# Mutating a helical minibinder against a gamma-glutamylcyclotransferase

The starting design was a 65-residue minibinder, two helices and a short C-terminal tail, set against a gamma-glutamylcyclotransferase from Flavobacteriaceae.

Target: MPLLFSYGTLQLPNVQISLFNRFLDGEKDSLSGFKEVKLHIKDPLVVGLSEKETHIIIEPTNNAEDIVHGIIFELTETELIRADNYETDDYKRELAMFESGKEAWVYVRK

Starting binder: NNEERERLTEEVERLIARLYELQRQMKAAEGDSVRYAALEAEYEALMEEAKEPSNALMALTGRGF

This is the structural model for those sequences.
């Protein structure tokens, strides 16, 4: 079964119930060489509203001291495809090696 | 807003940590149906308890994977 690392709201029980109809099995892990940044995303369907949404994304650095903490989840291939639809096209999914020695999918800045 | 965000963050983190602990205990109890059922009931109650704080926190912190 594929593994997926989450550093943001995908960890939240209600988000997982909404996307997967279950709370996934997870373990703490961390990813070195990345940092969190904020994105301000405007929904084009609500252009008449003045509110912006802030989203969290990670991007690589040249510094192994930069660490992102999160949770690795075990999920099905179908569930992984559902996760692809959780955020905007600003994200891409790639494989990375985590501090535990596990290889897992992670969403990073495109 | 910062004080409420921090309070919700701590509450949600505590709830999530407990959910993962219950998952580990349930896996260890698969051969003990009485203990497994008790753990499962606690897990389901905790999942219900976590709904409101999780939604409130998401509204304050912004979305992300």
């Amino acid at each position: 079964m594929p593994l997926l690392f989450s550093y943001g709201t995908l960890q939240l029980p209600n988000v997982q119930i909404s996307l997967f109809n279950r709370f996934l099995d997870g373990e703490k892990d961390s990813l070195s060489g990345f940092k969190e940044v904020k994105l301000h995303i405007k929904d084009p369907l609500v252009v008449g509203l003045s509110e912006k949404e802030t989203h969290i994304i990670i991007e690589p650095t040249n510094n192994a001291e930069d660490i992102v903490h999160g949770i690795i989840f075990e999920l099905t291939e179908t569930e992984l495809i559902r996760a692809d639809n959780y955020e905007t096209d600003d994200y891409k999914r790639e494989l990375a090696m985590f501090e535990s020695g596990k290889e897992a999918w992670v969403y990073v800045r495109k | 807003n910062n004080e409420e965000r921090e309070r919700l963050t701590e509450e949600v983190e505590r709830l999530i940590a407990r959910l993962y602990e219950l998952q580990r205990q349930m896996k260890a109890a698969e051969g003990d149906s009485v203990r497994y059922a008790a753990l499962e009931a606690e897990y389901e109650a905790l999942m219900e308890e976590a709904k409101e704080p999780s939604n409130a926190l998401m509204a304050l912190t912004g979305r992300g994977f």

Every structure and outcome here is a model's prediction, and none was tested experimentally.

The binder's helices lay across target P13, N14, I17 and F23, with Q23 and K27 of the first helix reaching target D25. In the tail, R63 rested against target H55, Y86 and E87, while the backbone of G64 and F65 hydrogen-bonded to the target's S6–L10 stretch. The F65 ring sat in a pocket lined by target Y7, Y86, E87, Y91 and Y107. Each round mutated the incumbent, the best design so far.

## Round 1: M47I+A50P

Predicted binding dropped with M47I+A50P. In the binder's second helix, M47 had covered target P13, I17 and F23, and A50 had grazed P13. The variant could not be placed reliably. A mid-helix proline plausibly disrupted the fold, although the shorter, branched isoleucine may also have contributed.

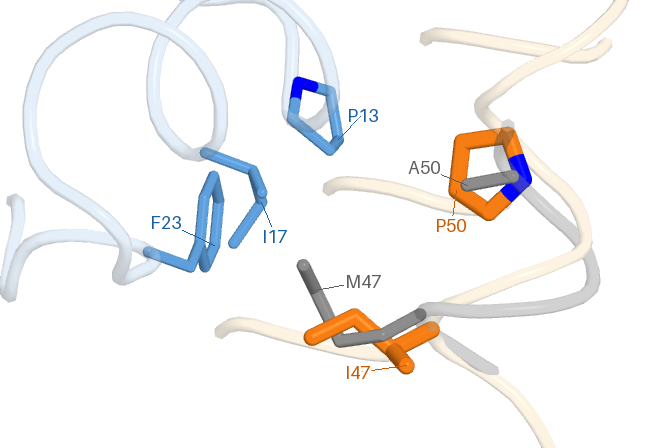
M47I+A50P laid onto the earlier pose near target P13, I17 and F23, with old side chains gray, new ones orange and target residues blue. Here and below, any dashes link polar atoms that lie close in one sampled model; the text follows the consensus of the predictions, so the two can differ.

## Round 2: L19G+R63G

Modelled affinity following L19G+R63G turned out far higher. Binder L19, in the first helix, had packed against target P13 and F23; glycine only brushed F23. G63 kept just glancing contact with the arginine's former neighbours.

The binder shifted, bringing I16 onto target N14 and F23 and A50 onto I17, while K27 lost its salt bridge to target D25. Shedding bulk may have let it settle better, but neither mutation was isolated. Both were carried forward.

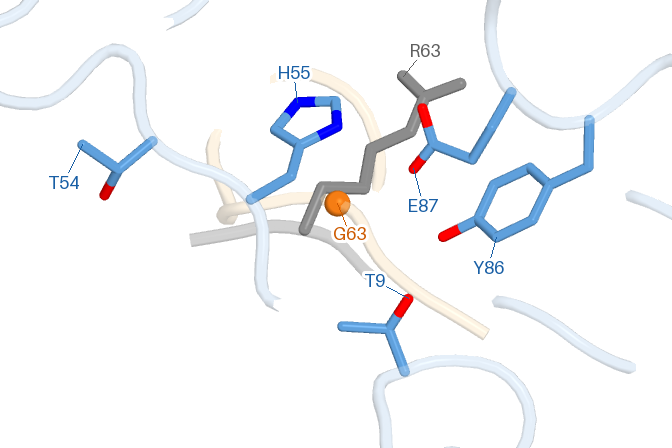
R63G beside target T9, T54, H55, Y86 and E87.

## Round 3: G19Y+F65Y

All told, G19Y+F65Y was predicted to bind far more weakly. Binder Y65 stayed in the pocket and added hydrogen bonds to the backbone of target A83, D84 and E87. Binder Y19 packed on target F23, but Y20 and Q23 lost their hold on that ring. The new bulk at 19 may have crowded out its neighbours.

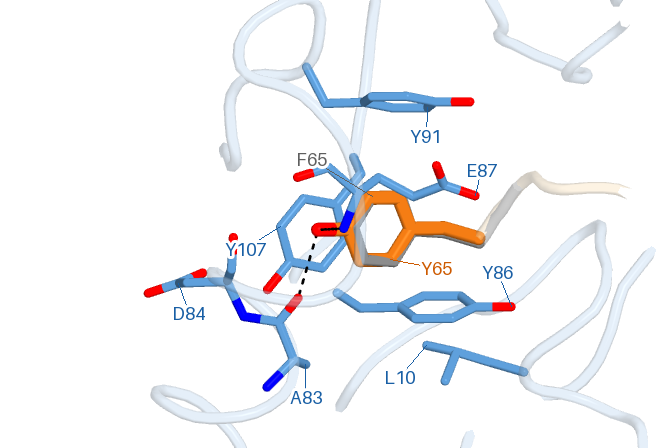
F65Y among target L10, A83, D84, Y86, E87, Y91 and Y107.

## Round 4: L57N+F65H

With L57N+F65H, the predicted interface was much worse than the incumbent's. Binder N57, in the second helix, added a hydrogen bond to target N14, though S54 stopped packing there. H65 hydrogen-bonded to target I56 and Y91 but gave up packing against L10, A83, Y86, E87 and Y107. The polar gains apparently did not repay the lost burial.

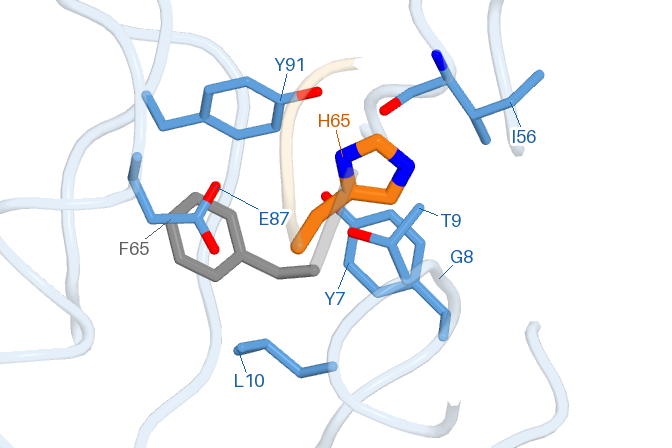
F65H with target Y7, G8, T9, L10, I56, E87 and Y91.

## Round 5: N55S+L57S

By the model's reckoning, N55S+L57S was a far weaker binder. Binder N55 had hydrogen-bonded to target S18, and L57 had leaned on N14. No trustworthy pose emerged to show what replaced those contacts. Serine offers little hydrophobic surface and favors helices less than leucine does, so either could have mattered.

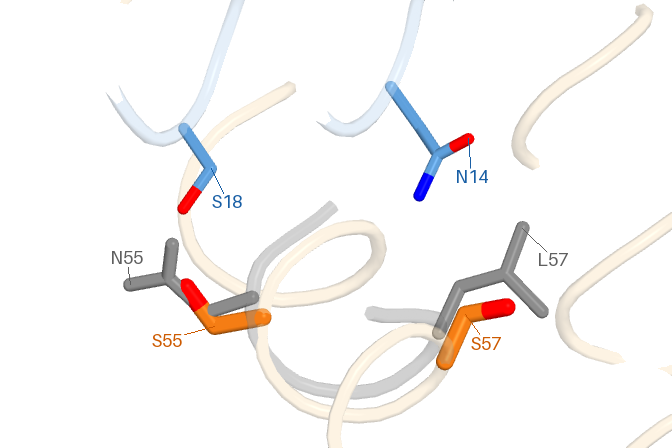
N55S+L57S laid onto the earlier pose near target N14 and S18.

## Round 6: L15Y

L15Y left the design a stronger predicted binder and was kept. Neither residue at this first-helix position made steady contact with the target. Elsewhere, binder Y43 gained a hydrogen bond to the backbone of target F23. The tyrosine may have adjusted how the helices sat together, but its own contacts did not explain the gain.

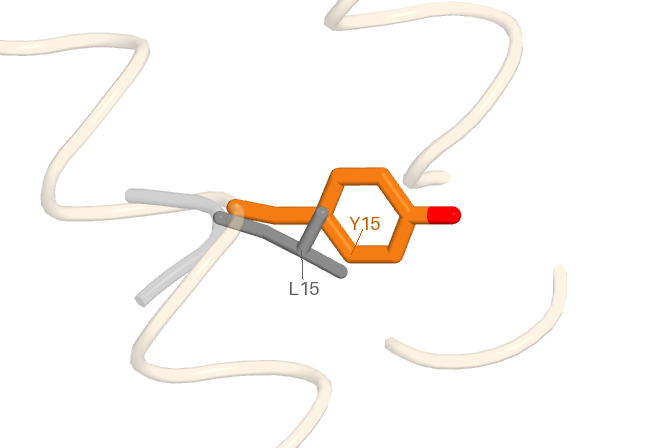
L15Y, with no target residue near enough to draw.

## Round 7: A50L+F65M

Predicted binding fell sharply with A50L+F65M. Binder L50 packed on target I17, as alanine had. M65 retained target Y7, Y91 and Y107 but no longer packed against L10, A83, Y86 or E87, suggesting that the flexible chain filled the pocket less well. Binder Y43 also lost its new hydrogen bond, and M47 left target N21, so the damage may have been shared.

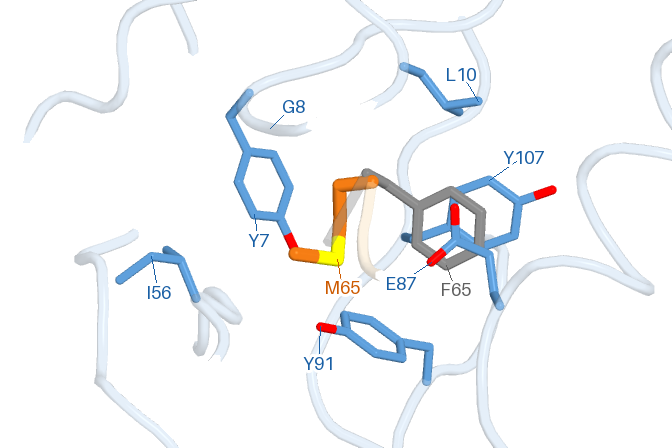
F65M with target Y7, G8, L10, I56, E87, Y91 and Y107.

## Round 8: N55L+G62K

Computed affinity following N55L+G62K came out far lower. Binder L55 packed on target S18 and bonded to it through the backbone, having no polar side chain to offer. In the tail, where G62 had made only light contact, lysine formed a salt bridge with target E53. Meanwhile, binder A50 left target I17 and F65 left Y91. An exposed salt bridge is often worth little, and this one may have come at the cost of the tail's fit.

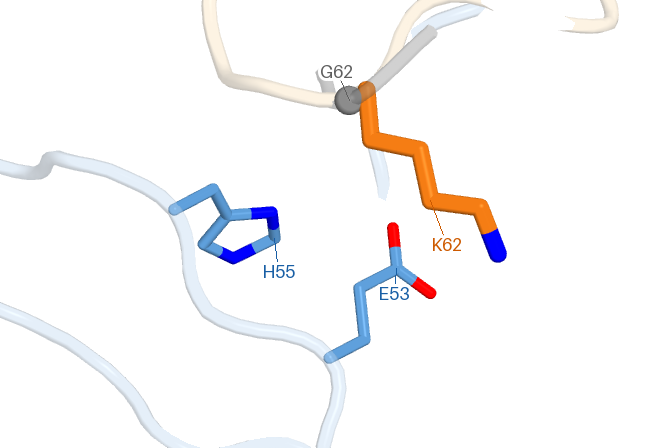
G62K beside target E53 and H55.

## Round 9: N55S+F65Y

On balance, N55S+F65Y was expected to bind more strongly, and it became the incumbent. Binder S55 preserved the hydrogen bond to target S18. Y65 kept phenylalanine's packing and added hydrogen bonds to the backbone of target A83, D84 and E87, a natural use for a buried hydroxyl. Binder G63 also paired with the backbone of target I56.

Credit could not be divided between the two. Their success together did point to G19Y and L57S as the likelier liabilities in rounds 3 and 5, although the background had since changed.

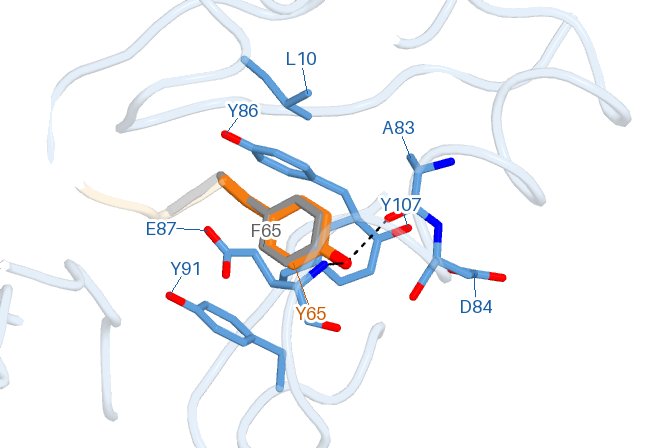
F65Y surrounded by target L10, A83, D84, Y86, E87, Y91 and Y107.

## Round 10: S54A+Y65L

The modelled interface of S54A+Y65L was worse than the incumbent's. Binder A54 still packed on target N14 and I17 and reached S18, but the backbone hydrogen bond to N14 disappeared. L65 packed against target L10, L19, A83, Y86 and E87, giving up Y7, Y91, Y107 and the hydroxyl's bonds. Binder Y43 and A50 also lost their target contacts, so the cost may have extended beyond the pocket.

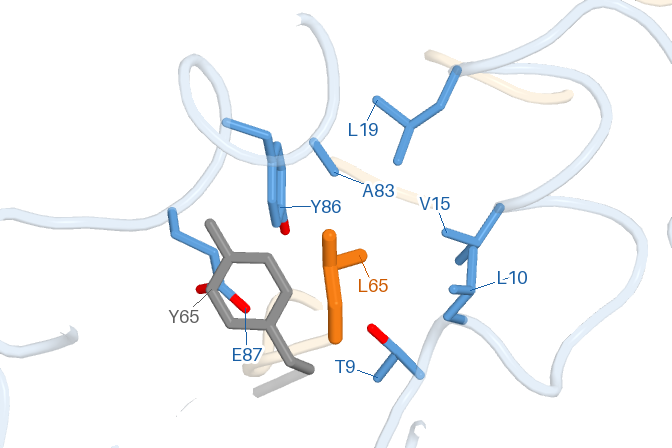
Y65L with target T9, L10, V15, L19, A83, Y86 and E87.

## Round 11: S55T+Y65L

The model rated S55T+Y65L about as good a binder as the incumbent, which stayed. Binder T55 maintained the hydrogen bond to target S18. L65 sat as in the previous round, but the helix contacts survived. Evidently an aromatic residue was not essential at 65, at least alongside T55.

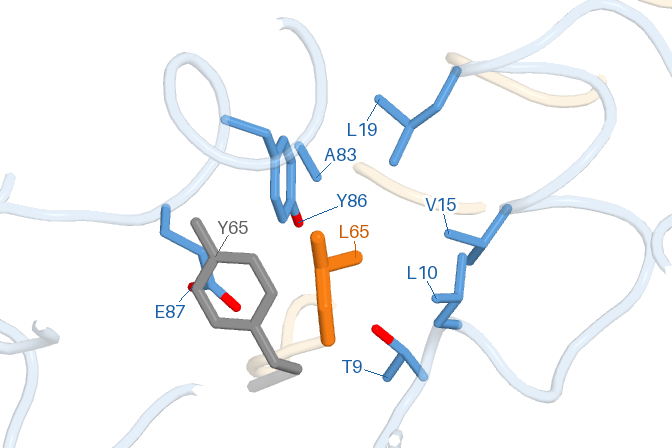
Y65L near target T9, L10, V15, L19, A83, Y86 and E87.

## Round 12: K51Q+G64H

K51Q+G64H made for a weaker predicted binder. In the second helix, K51 had only skimmed the target, whereas glutamine packed on target S18 and hydrogen-bonded to N21 and the I17 backbone. Binder H64 packed on target H55 but lost glycine's backbone pairing with T9 and its bond to E87, and G63 parted from target I56. The disturbed tail seemed the likelier cause.

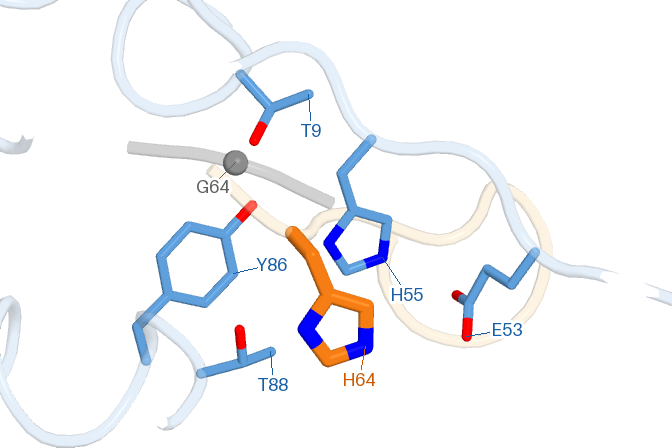
G64H near target T9, E53, H55, Y86 and T88, with the old binder laid onto the new pose.

## Round 13: Y20D+Q23L

Predicted binding dropped steeply with Y20D+Q23L. Both first-helix residues had packed on target F23. Binder L23 still did, but D20 scarcely reached it. Replacing an aromatic partner with a short, charged side chain probably suited this hydrophobic patch poorly, though the mutations were not separated.

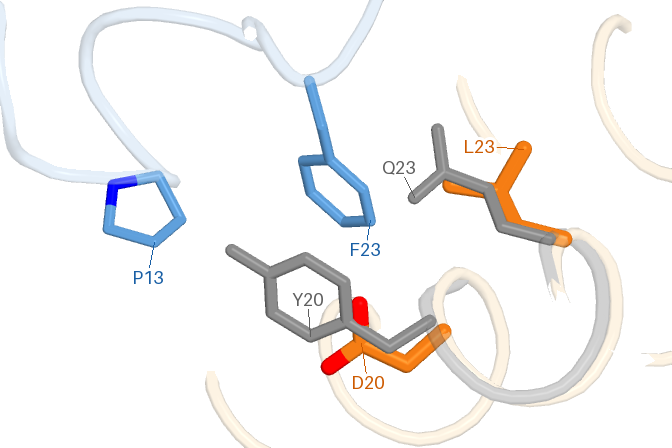
Y20D+Q23L beside target P13 and F23.

## Round 14: K51Q+S54A

Modelled affinity following K51Q+S54A was essentially unchanged, and the incumbent stood. Binder Q51 again hydrogen-bonded to target I17 and N21, while A54 packed on N14 and I17 without the backbone bond to N14. Either both changes were minor or they offset each other.

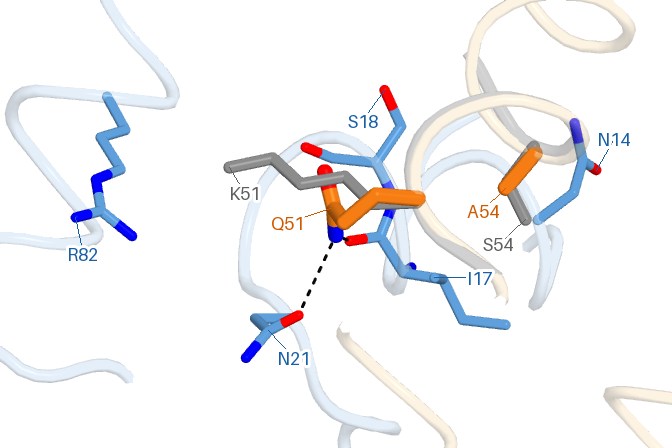
K51Q+S54A with target N14, I17, S18, N21 and R82.

## Round 15: E44Q+K51Q

Overall, E44Q+K51Q was predicted to bind about as before, and it was not kept. Binder E44, in the second helix, had no steady target contact, and glutamine merely grazed target N21. Q51 repeated its hydrogen bonds without apparent benefit, perhaps because water satisfies those groups equally well.

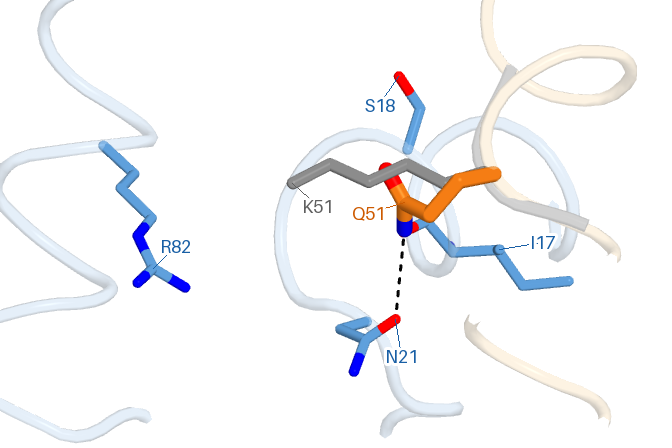
K51Q near target I17, S18, N21 and R82.

## Round 16: G64H

With G64H alone, the predicted interface was worse than the incumbent's. Histidine packed on target H55 and T88 but lost glycine's hydrogen bonds to T9 and E87. Binder G63 also lost its backbone bond to target I56, and Y65 those to S6 and G8. The tail seemingly needed glycine's small size or conformational freedom here, which would also account for round 12.

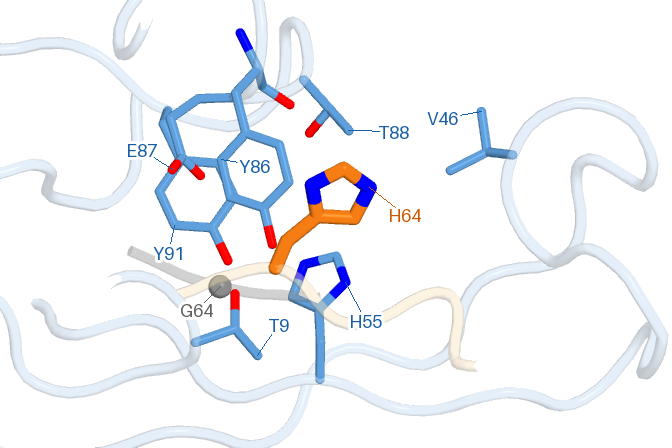
G64H among target T9, V46, H55, Y86, E87, T88 and Y91.

## The final design

The best design came from round 9 and carried L15Y+L19G+N55S+R63G+F65Y. It was predicted to bind far better than the start, with a confidently modelled interface.

Final binder: NNEERERLTEEVERYIARGYELQRQMKAAEGDSVRYAALEAEYEALMEEAKEPSSALMALTGGGY

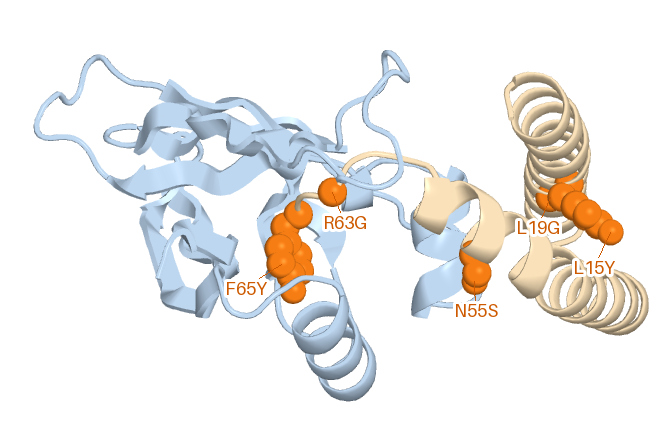
The final complex, with the target pale blue, the binder pale orange and side chains that differ from the start as orange spheres.

## What this target wants

The predictions favored a glycine-rich tail whose backbone bonded to the target's S6–T9 stretch, T54 and I56. Glycine at binder 64 had the most direct support. At 65, tyrosine combined pocket packing with hydrogen bonds to target A83, D84 and E87; phenylalanine also served, as did leucine in one pairing.

On the helices, the predictions favored binder I16, Y20, Q23, Y43 and M47 around target F23, with room left at 19. Along target N14–S18, they favored A50, a small residue at 54, a hydrogen-bonding serine or threonine at 55, and hydrophobic L57 and M58, though none of these was varied alone. Y15 helped without steady target contact.

Variants were predicted to fare worse when they carried proline at 50, tyrosine at 19, aspartate at 20, polar residues at 57, lysine at 62, histidine at 64, or histidine or methionine at 65. Only G64H was isolated among these. Extra hydrogen bonds or a salt bridge at the rim brought no evident gain.